Scientist: The target is a DUF6310 domain-containing protein from Archangiaceae: MRYVSAQSNPLGQDWFPPGSAEPRERRPECAPKRVAPKGGNALHNRCADNVPFNAFRGANALVNGKAFDALQVVAGVLWEVKTDNFDSYPQELQDIVLRKNVRDFLVERELARACGFDFRAGVRSATQKAMLETQEPRLRGVVVLMDWC

The starting binder is an antibody Fv: VH: EVQLQESGPSLVKPSQTLSLTCSVTGDSITTGYWSWIRKFPGNKLEYMGYIQFLGKTVYHPSLKSRISITRDTSKNQHYLQLSSVTTEDTATYYCANDNNFYWGEGTLVTVSA VL: DIVLTQSPATLSVTPGDSVSLSCRASQSVDDDLHWYQQKSHESPRLLIKYATELASGIPSRFSGSGSGTDFTLSINSVETEDFGMYFCQQGNNFPPTFGGGTKLEIK

Computed backbone of the complex, before any changes:
Amino acid sequence: MRYVSAQSNPLGQDWFPPGSAEPRERRPECAPKRVAPKGGNALHNRCADNVPFNAFRGANALVNGKAFDALQVVAGVLWEVKTDNFDSYPQELQDIVLRKNVRDFLVERELARACGFDFRAGVRSATQKAMLETQEPRLRGVVVLMDWC
Amino acid sequence: EVQLQESGPSLVKPSQTLSLTCSVTGDSITTGYWSWIRKFPGNKLEYMGYIQFLGKTVYHPSLKSRISITRDTSKNQHYLQLSSVTTEDTATYYCANDNNFYWGEGTLVTVSA
Amino acid sequence: DIVLTQSPATLSVTPGDSVSLSCRASQSVDDDLHWYQQKSHESPRLLIKYATELASGIPSRFSGSGSGTDFTLSINSVETEDFGMYFCQQGNNFPPTFGGGTKLEIK
Repeated sequence: MRYVSAQSNPLGQDWFPPGSAEPRERRPECAPKRVAPKGGNALHNRCADNVPFNAFRGANALVNGKAFDALQVVAGVLWEVKTDNFDSYPQELQDIVLRKNVRDFLVERELARACGFDFRAGVRSATQKAMLETQEPRLRGVVVLMDWC
Repeated sequence: EVQLQESGPSLVKPSQTLSLTCSVTGDSITTGYWSWIRKFPGNKLEYMGYIQFLGKTVYHPSLKSRISITRDTSKNQHYLQLSSVTTEDTATYYCANDNNFYWGEGTLVTVSA
Repeated sequence: DIVLTQSPATLSVTPGDSVSLSCRASQSVDDDLHWYQQKSHESPRLLIKYATELASGIPSRFSGSGSGTDFTLSINSVETEDFGMYFCQQGNNFPPTFGGGTKLEIK
């Protein structure tokens, strides 16, 4: 297997700036694969499926070893969706969840970016979004309040 | 590079308040989680509590009646106060950042008459 | 509180030996389990975060495995600078708790 420094769009679409390398690198791990949703309940799966223009309704998108909850194929954006009842948690549990969210979202964004995708994390709580972005400035512009959820 | 440094008295008398400062450079205490952890003689570690990016605190239940963690964001410092100390509070005290696993150098505080 | 039980309490080895240290949690901590080394008069040094992730600057002879309740720190070919105390710590539930430690000493 041969990798190139600039990643190609595995769906054959060119939504990246000119100069994205093709055919210098083949990255089969970057081609999105439809896999069954894991661990999600009905609310989670519905919120993920309803990400606008999600090409992977009813499935997760396996990219770079990670099963993402949704893929906006035209925009090239992979999604992780959180639907837990954050506002009902006591503060110490909220803080544990926030810390884990920050760690996971940063890792997932790097996995997505390594394959030429952008990344968004969907949450249901405006408070959760604000706290994530305040505690970790690198997540500003990454966390989206899912008003369809 | 992020650095954390504890400072304060190394000797405290029983019934007094132990007060320590953590000075942080290389990162802002208005992000993440900033904690105090102590190591007793005999190598037992106890997580005491934290102050988080909005200034809210959470304390170990066994310490709630005696502990206070506060901060001054303009100095990028956070503080530990532990009241009504006994000799059983003798320990090496560390400040830490829970997000990135940074630890200060630690400061031994001895509680004795 | 989640109790972390480390075994063995002391592990005596010769440099070059490969060893495994155990940490068992009283309930699931998912992957929120971290390993530290601490030598006398030093701060804890992070070795492994989140069960399996090697910390920056840590030699590849260290590795972590496990999830849930059973975790292992492995040292492939122990070197003389590796002798000291090893602690596990969980962050899945408040308060975070530490194991009692394993002393790695020269045989």

Where do they meet?

Colleague: On a mostly helical surface. Every complex here is a computed model, and every binding outcome is a prediction drawn from those models. Numbering is sequential along each chain; binder residues carry VH or VL, and unprefixed residues are the target's.

VH covers Q91, E92 and D95, along with a patch formed by M131, T134, Q135 and P137. VL sets acidic side chains against the basic R99, K100 and R103. Each mutant is compared with the template, the best design so far.

Scientist: VH Q52, in CDR-H2, only grazes D95 and M131. How does VH Q52D affect binding?

Colleague: Predicted binding suffers badly. The mutant has no reliable pose, so its contacts are unknown, but a carboxylate placed near D95 would probably be repelled. The glutamine stays.

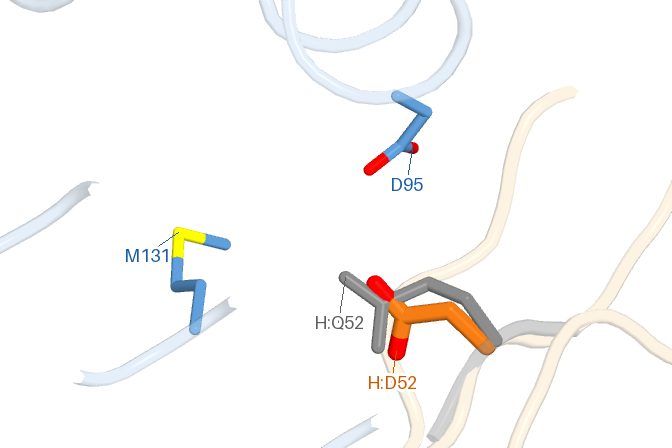
VH Q52D laid onto the template's pose near D95 and M131, with the old side chain gray, the new one orange and target residues blue. Throughout, dashed lines are the polar contacts of just the one model drawn; a bond that most other predictions lack is treated as absent in the text.

Scientist: VH G32, in CDR-H1, makes a backbone-to-backbone hydrogen bond with Q135. Does binding go down after VH G32Y?

Colleague: No, it is predicted to go up, and this mutant becomes the template. The tyrosine keeps the backbone bond and lies against E136 and P137, surface that glycine has no side chain to cover. That likely explains the gain, though other contacts shift too: VH D98 gains a salt bridge with R99, while packing is lost between VH Y33 and Q135, VH V58 and Q91, and VL D32 and K100.

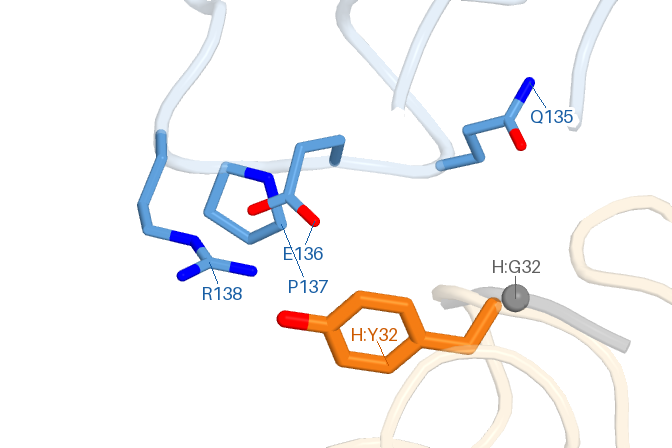
VH G32Y with target residues Q135, E136, P137 and R138.

Scientist: Next door, VH Y33 hydrogen-bonds to D95 and rests against D95 and R99. True or false: VH Y33F strengthens binding.

Colleague: True, modelled binding improves, and the mutation joins the template. Phenylalanine gives up the hydrogen bond, but still contacts D95 and R99 and also reaches Q135. The ring seems to be the useful part. A hydroxyl must shed water to enter an interface, and its bond here may not repay that cost.

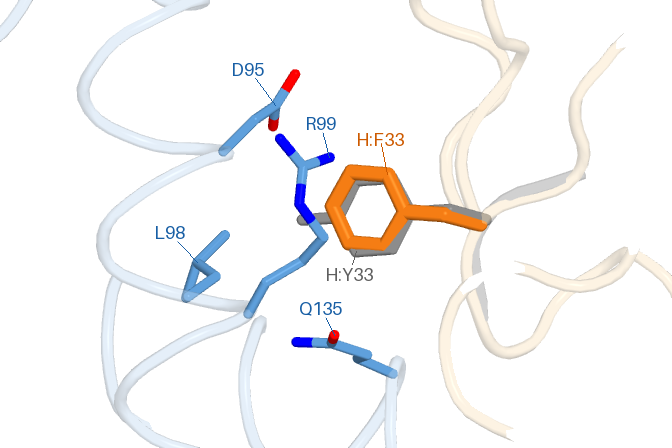
VH Y33F with target residues D95, L98, R99 and Q135.

Scientist: VH F53, in CDR-H2, sits against L98, M131, T134 and Q135. Characterise the effect of VH F53I.

Colleague: Computed binding suffers severely, so phenylalanine stays. No dependable pose emerges. Isoleucine is hydrophobic too, but smaller and branched, which suggests that this patch needs the reach and flat face of a ring.

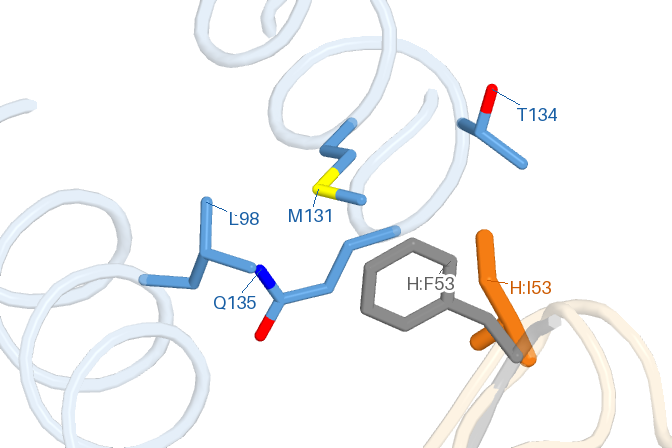
VH F53I laid onto the template's pose, with L98, M131, T134 and Q135.

Scientist: VL Y50, in CDR-L2, leans on R103. Does VL Y50G lower binding?

Colleague: No, predicted binding stays about level, and the template is unchanged. Glycine hardly reaches R103, and the salt bridge from VL E53 to R103 disappears. Meanwhile VH N100 gains a hydrogen bond to R138, VL D30 forms a salt bridge with K100, and VL D31 comes close to the like-charged D104. The gains may offset the losses, or the tyrosine may simply contribute little.

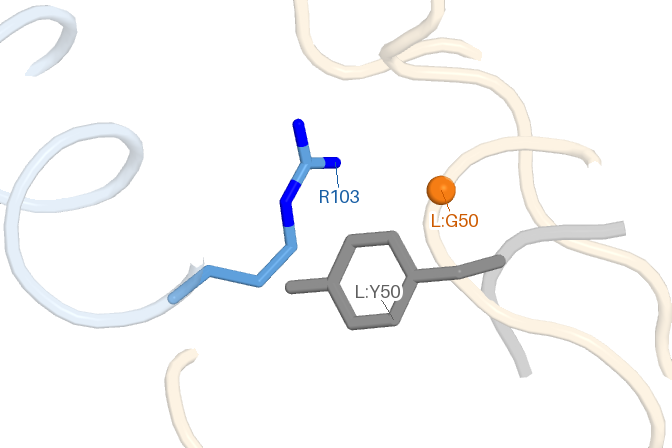
VL Y50G with target residue R103.

Scientist: On the other chain, VH Y50 in CDR-H2 presses against D95 and hydrogen-bonds to it. True or false: VH Y50L improves binding.

Colleague: False; binding is expected to get much weaker, and the tyrosine is kept. There is no trustworthy pose to inspect. Leucine removes both the ring and the hydroxyl, so either loss could be responsible.

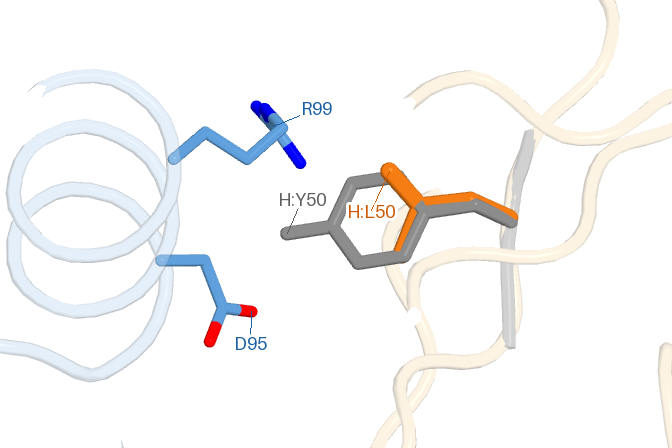
VH Y50L laid onto the template's pose, with D95 and R99.

Scientist: VL D32, in CDR-L1, forms a salt bridge with K100. What does VL D32H do?

Colleague: Predicted binding suffers greatly, so the aspartate remains. The mutant cannot be placed with confidence. Histidine is bulkier and mostly neutral, and the likely problem is the loss of a negative charge facing this basic stretch of helix.

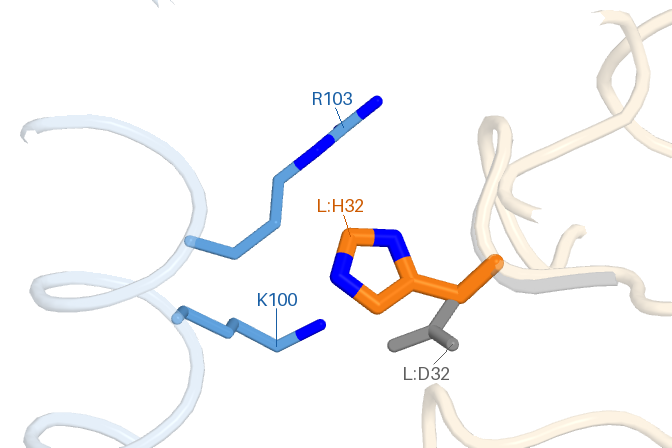
VL D32H laid onto the template's pose, with K100 and R103.

Scientist: Back to VH F53 and its contacts with L98, M131, T134 and Q135. Does binding drop with VH F53H?

Colleague: Yes, it drops sharply in the prediction, and the template stands. No convincing pose is found. Histidine offers a flat ring, but a smaller, more polar one that probably suits L98 and M131 poorly. Together with isoleucine, it suggests that neither aromatic nor hydrophobic character is enough alone.

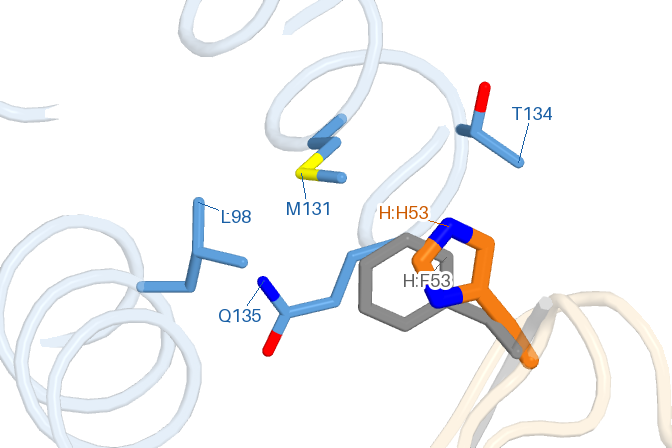
VH F53H laid onto the template's pose, with L98, M131, T134 and Q135.

Scientist: VL D31, in CDR-L1, has a salt bridge with R103. True or false: VL D31Y strengthens binding.

Colleague: False; computed binding is essentially unchanged, and the mutation is not carried forward. The tyrosine lies against R103 and hydrogen-bonds to K100 and D104. Those contacts appear to be a roughly even trade for the salt bridge.

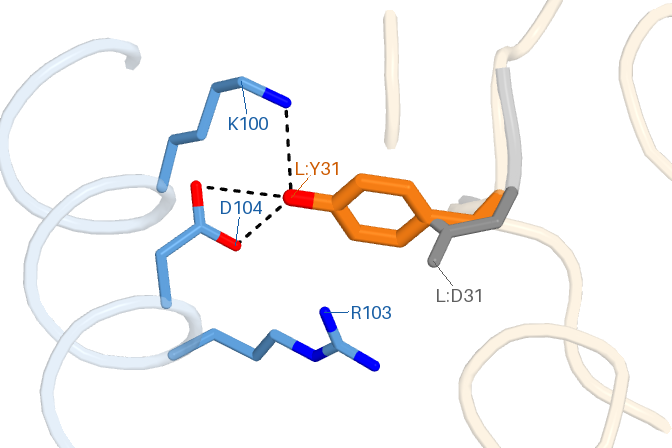
VL D31Y with target residues K100, R103 and D104.

Scientist: In the template, VH Y32 holds its backbone bond with Q135, and both touches and hydrogen-bonds to E136. Describe the effect of VH Y32R.

Colleague: Modelled binding suffers heavily, so tyrosine stays. Arginine might seem a natural partner for E136, but the binder adopts a different pose, where the arginine forms a salt bridge with D147 and rests on W148. Since glycine also supports the original pose, the long, charged side chain may be a problem in addition to the missing ring.

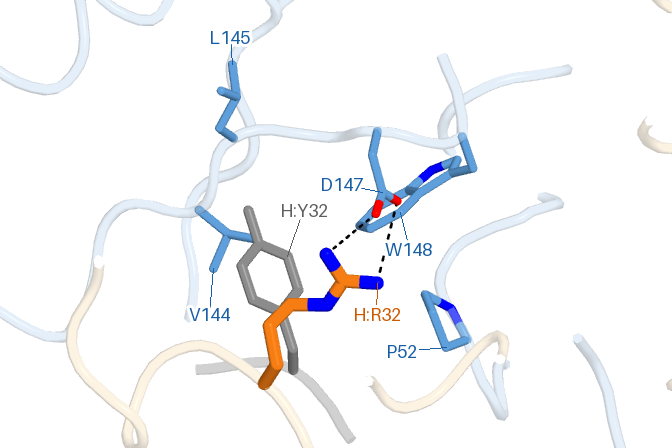
VH Y32R, with the template laid onto the mutant's pose, near P52, V144, L145, D147 and W148.

Scientist: VH T31, in CDR-H1, touches P137. Does binding fall after VH T31S?

Colleague: No, it is predicted to hold about level, and the template keeps threonine. Serine still touches P137 and adds a hydrogen bond to the backbone of T134. Elsewhere, VH Y50 gains contact with R99, and VH Y32 loses its packing against E136. The threonine's methyl group seems dispensable.

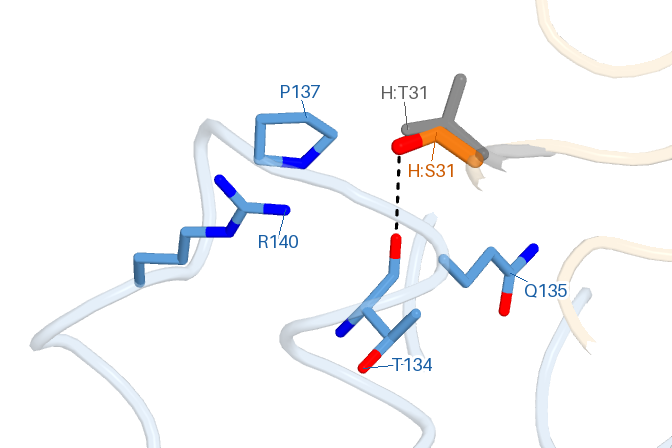
VH T31S with target residues T134, Q135, P137 and R140.

Scientist: VH F53Y adds a hydroxyl to the ring that meets L98, M131, T134 and Q135. True or false: it strengthens binding.

Colleague: False; predicted binding gets far weaker, and phenylalanine is retained. Tyrosine keeps M131, T134 and Q135 but loses L98. That is a small change in contacts for so large an effect. Perhaps the hydroxyl finds neither room nor a polar partner near L98. All three replacements fit a site that is selective about both shape and polarity.

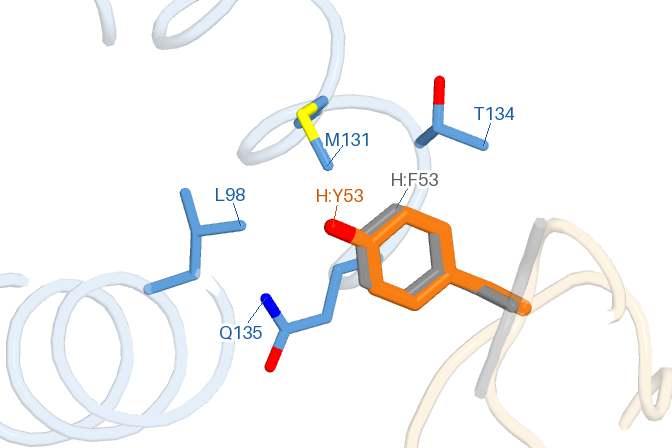
VH F53Y with target residues L98, M131, T134 and Q135.

Scientist: VH V58, in CDR-H2, rests against E92. What is the effect of VH V58R?

Colleague: Binding is essentially unaltered in the model, so valine stays. Arginine rests against E92 as well, without forming a salt bridge, and VH D98 picks up packing with R99. The longer side chain apparently does much the same job as the short one.

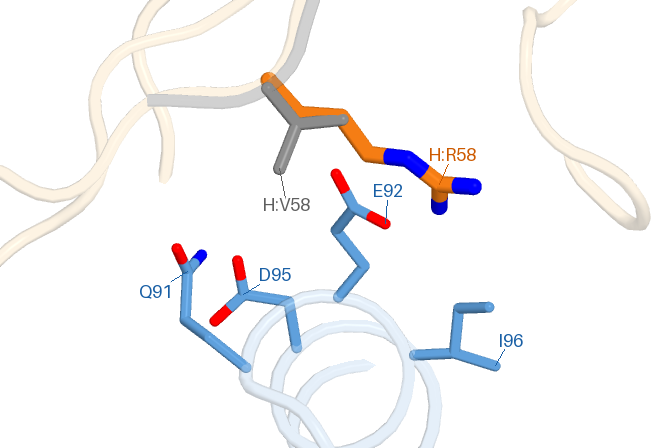
VH V58R with target residues Q91, E92, D95 and I96.

Scientist: VH V58D changes that same valine beside E92. Does binding go down?

Colleague: Yes, computed binding goes down steeply, and the template is unchanged. The pose is too uncertain to give contacts, but repulsion from E92, and perhaps D95, is plausible. That would explain why the position accepts valine and arginine yet rejects aspartate.

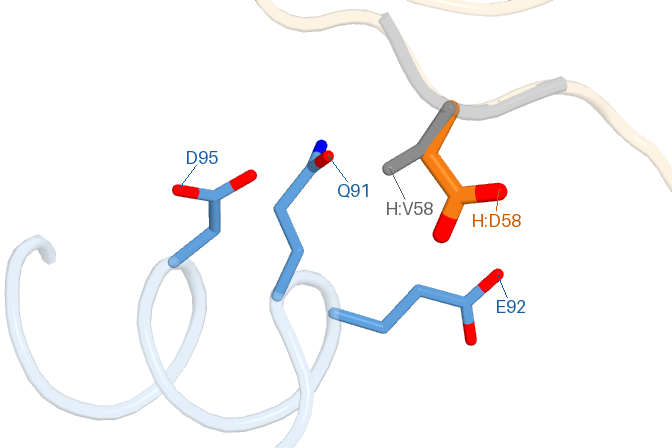
VH V58D laid onto the template's pose, with Q91, E92 and D95.

Scientist: Return to VL Y50, lying against R103. True or false: VL Y50W strengthens binding.

Colleague: True, predicted binding improves, and this mutant becomes the template. Tryptophan spans R99, K100 and R103, while VL D32 gains a salt bridge with R99 and packing against K100. A broad, electron-rich ring suits the long, positively charged side chains of arginine and lysine. Since glycine roughly matches tyrosine here, the benefit probably comes from reaching beyond R103.

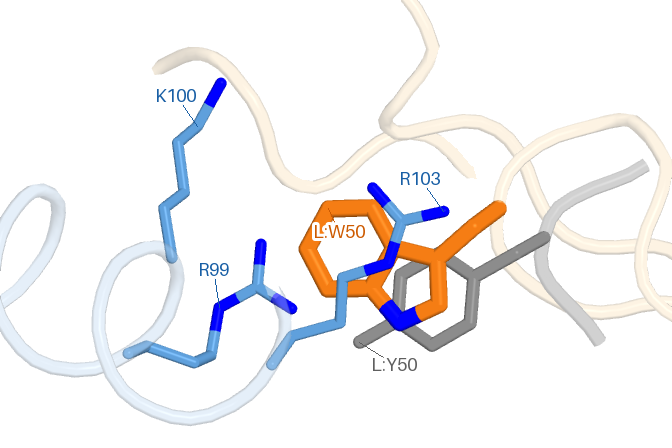
VL Y50W with target residues R99, K100 and R103.

Scientist: Which design is best overall?

Colleague: The one carrying VH G32Y, VH Y33F and VL Y50W, which is predicted to bind far better than the start. Its sequence is: VH: EVQLQESGPSLVKPSQTLSLTCSVTGDSITTYFWSWIRKFPGNKLEYMGYIQFLGKTVYHPSLKSRISITRDTSKNQHYLQLSSVTTEDTATYYCANDNNFYWGEGTLVTVSA VL: DIVLTQSPATLSVTPGDSVSLSCRASQSVDDDLHWYQQKSHESPRLLIKWATELASGIPSRFSGSGSGTDFTLSINSVETEDFGMYFCQQGNNFPPTFGGGTKLEIK

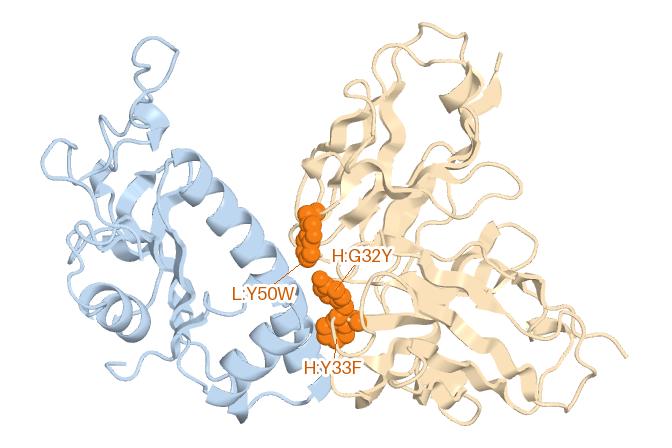
The whole final complex, with the target pale blue, the binder pale orange and the side chains that differ from the start as orange spheres.

Scientist: So what does this target want from a binder?

Colleague: The predictions favor aromatic rings matched to their surroundings. That means tyrosine at VH 32, beside E136 and with its backbone bonded to Q135, and phenylalanine at VH 33, against D95, R99 and Q135. It also means phenylalanine at VH 53, on L98 and M131, and tyrosine at VH 50, hydrogen-bonded to D95. Along the basic stretch of R99, K100 and R103, they favor tryptophan at VL 50 and a negative charge at VL 32. VH 31 tolerates serine, VL 31 tyrosine and VH 58 arginine, without clear gain.

They argue against aspartate at VH 52 or VH 58, near the acidic D95 and E92, and against arginine at VH 32, leucine at VH 50 and histidine at VL 32. At VH 53, they disfavor isoleucine, histidine and even the single added hydroxyl of tyrosine.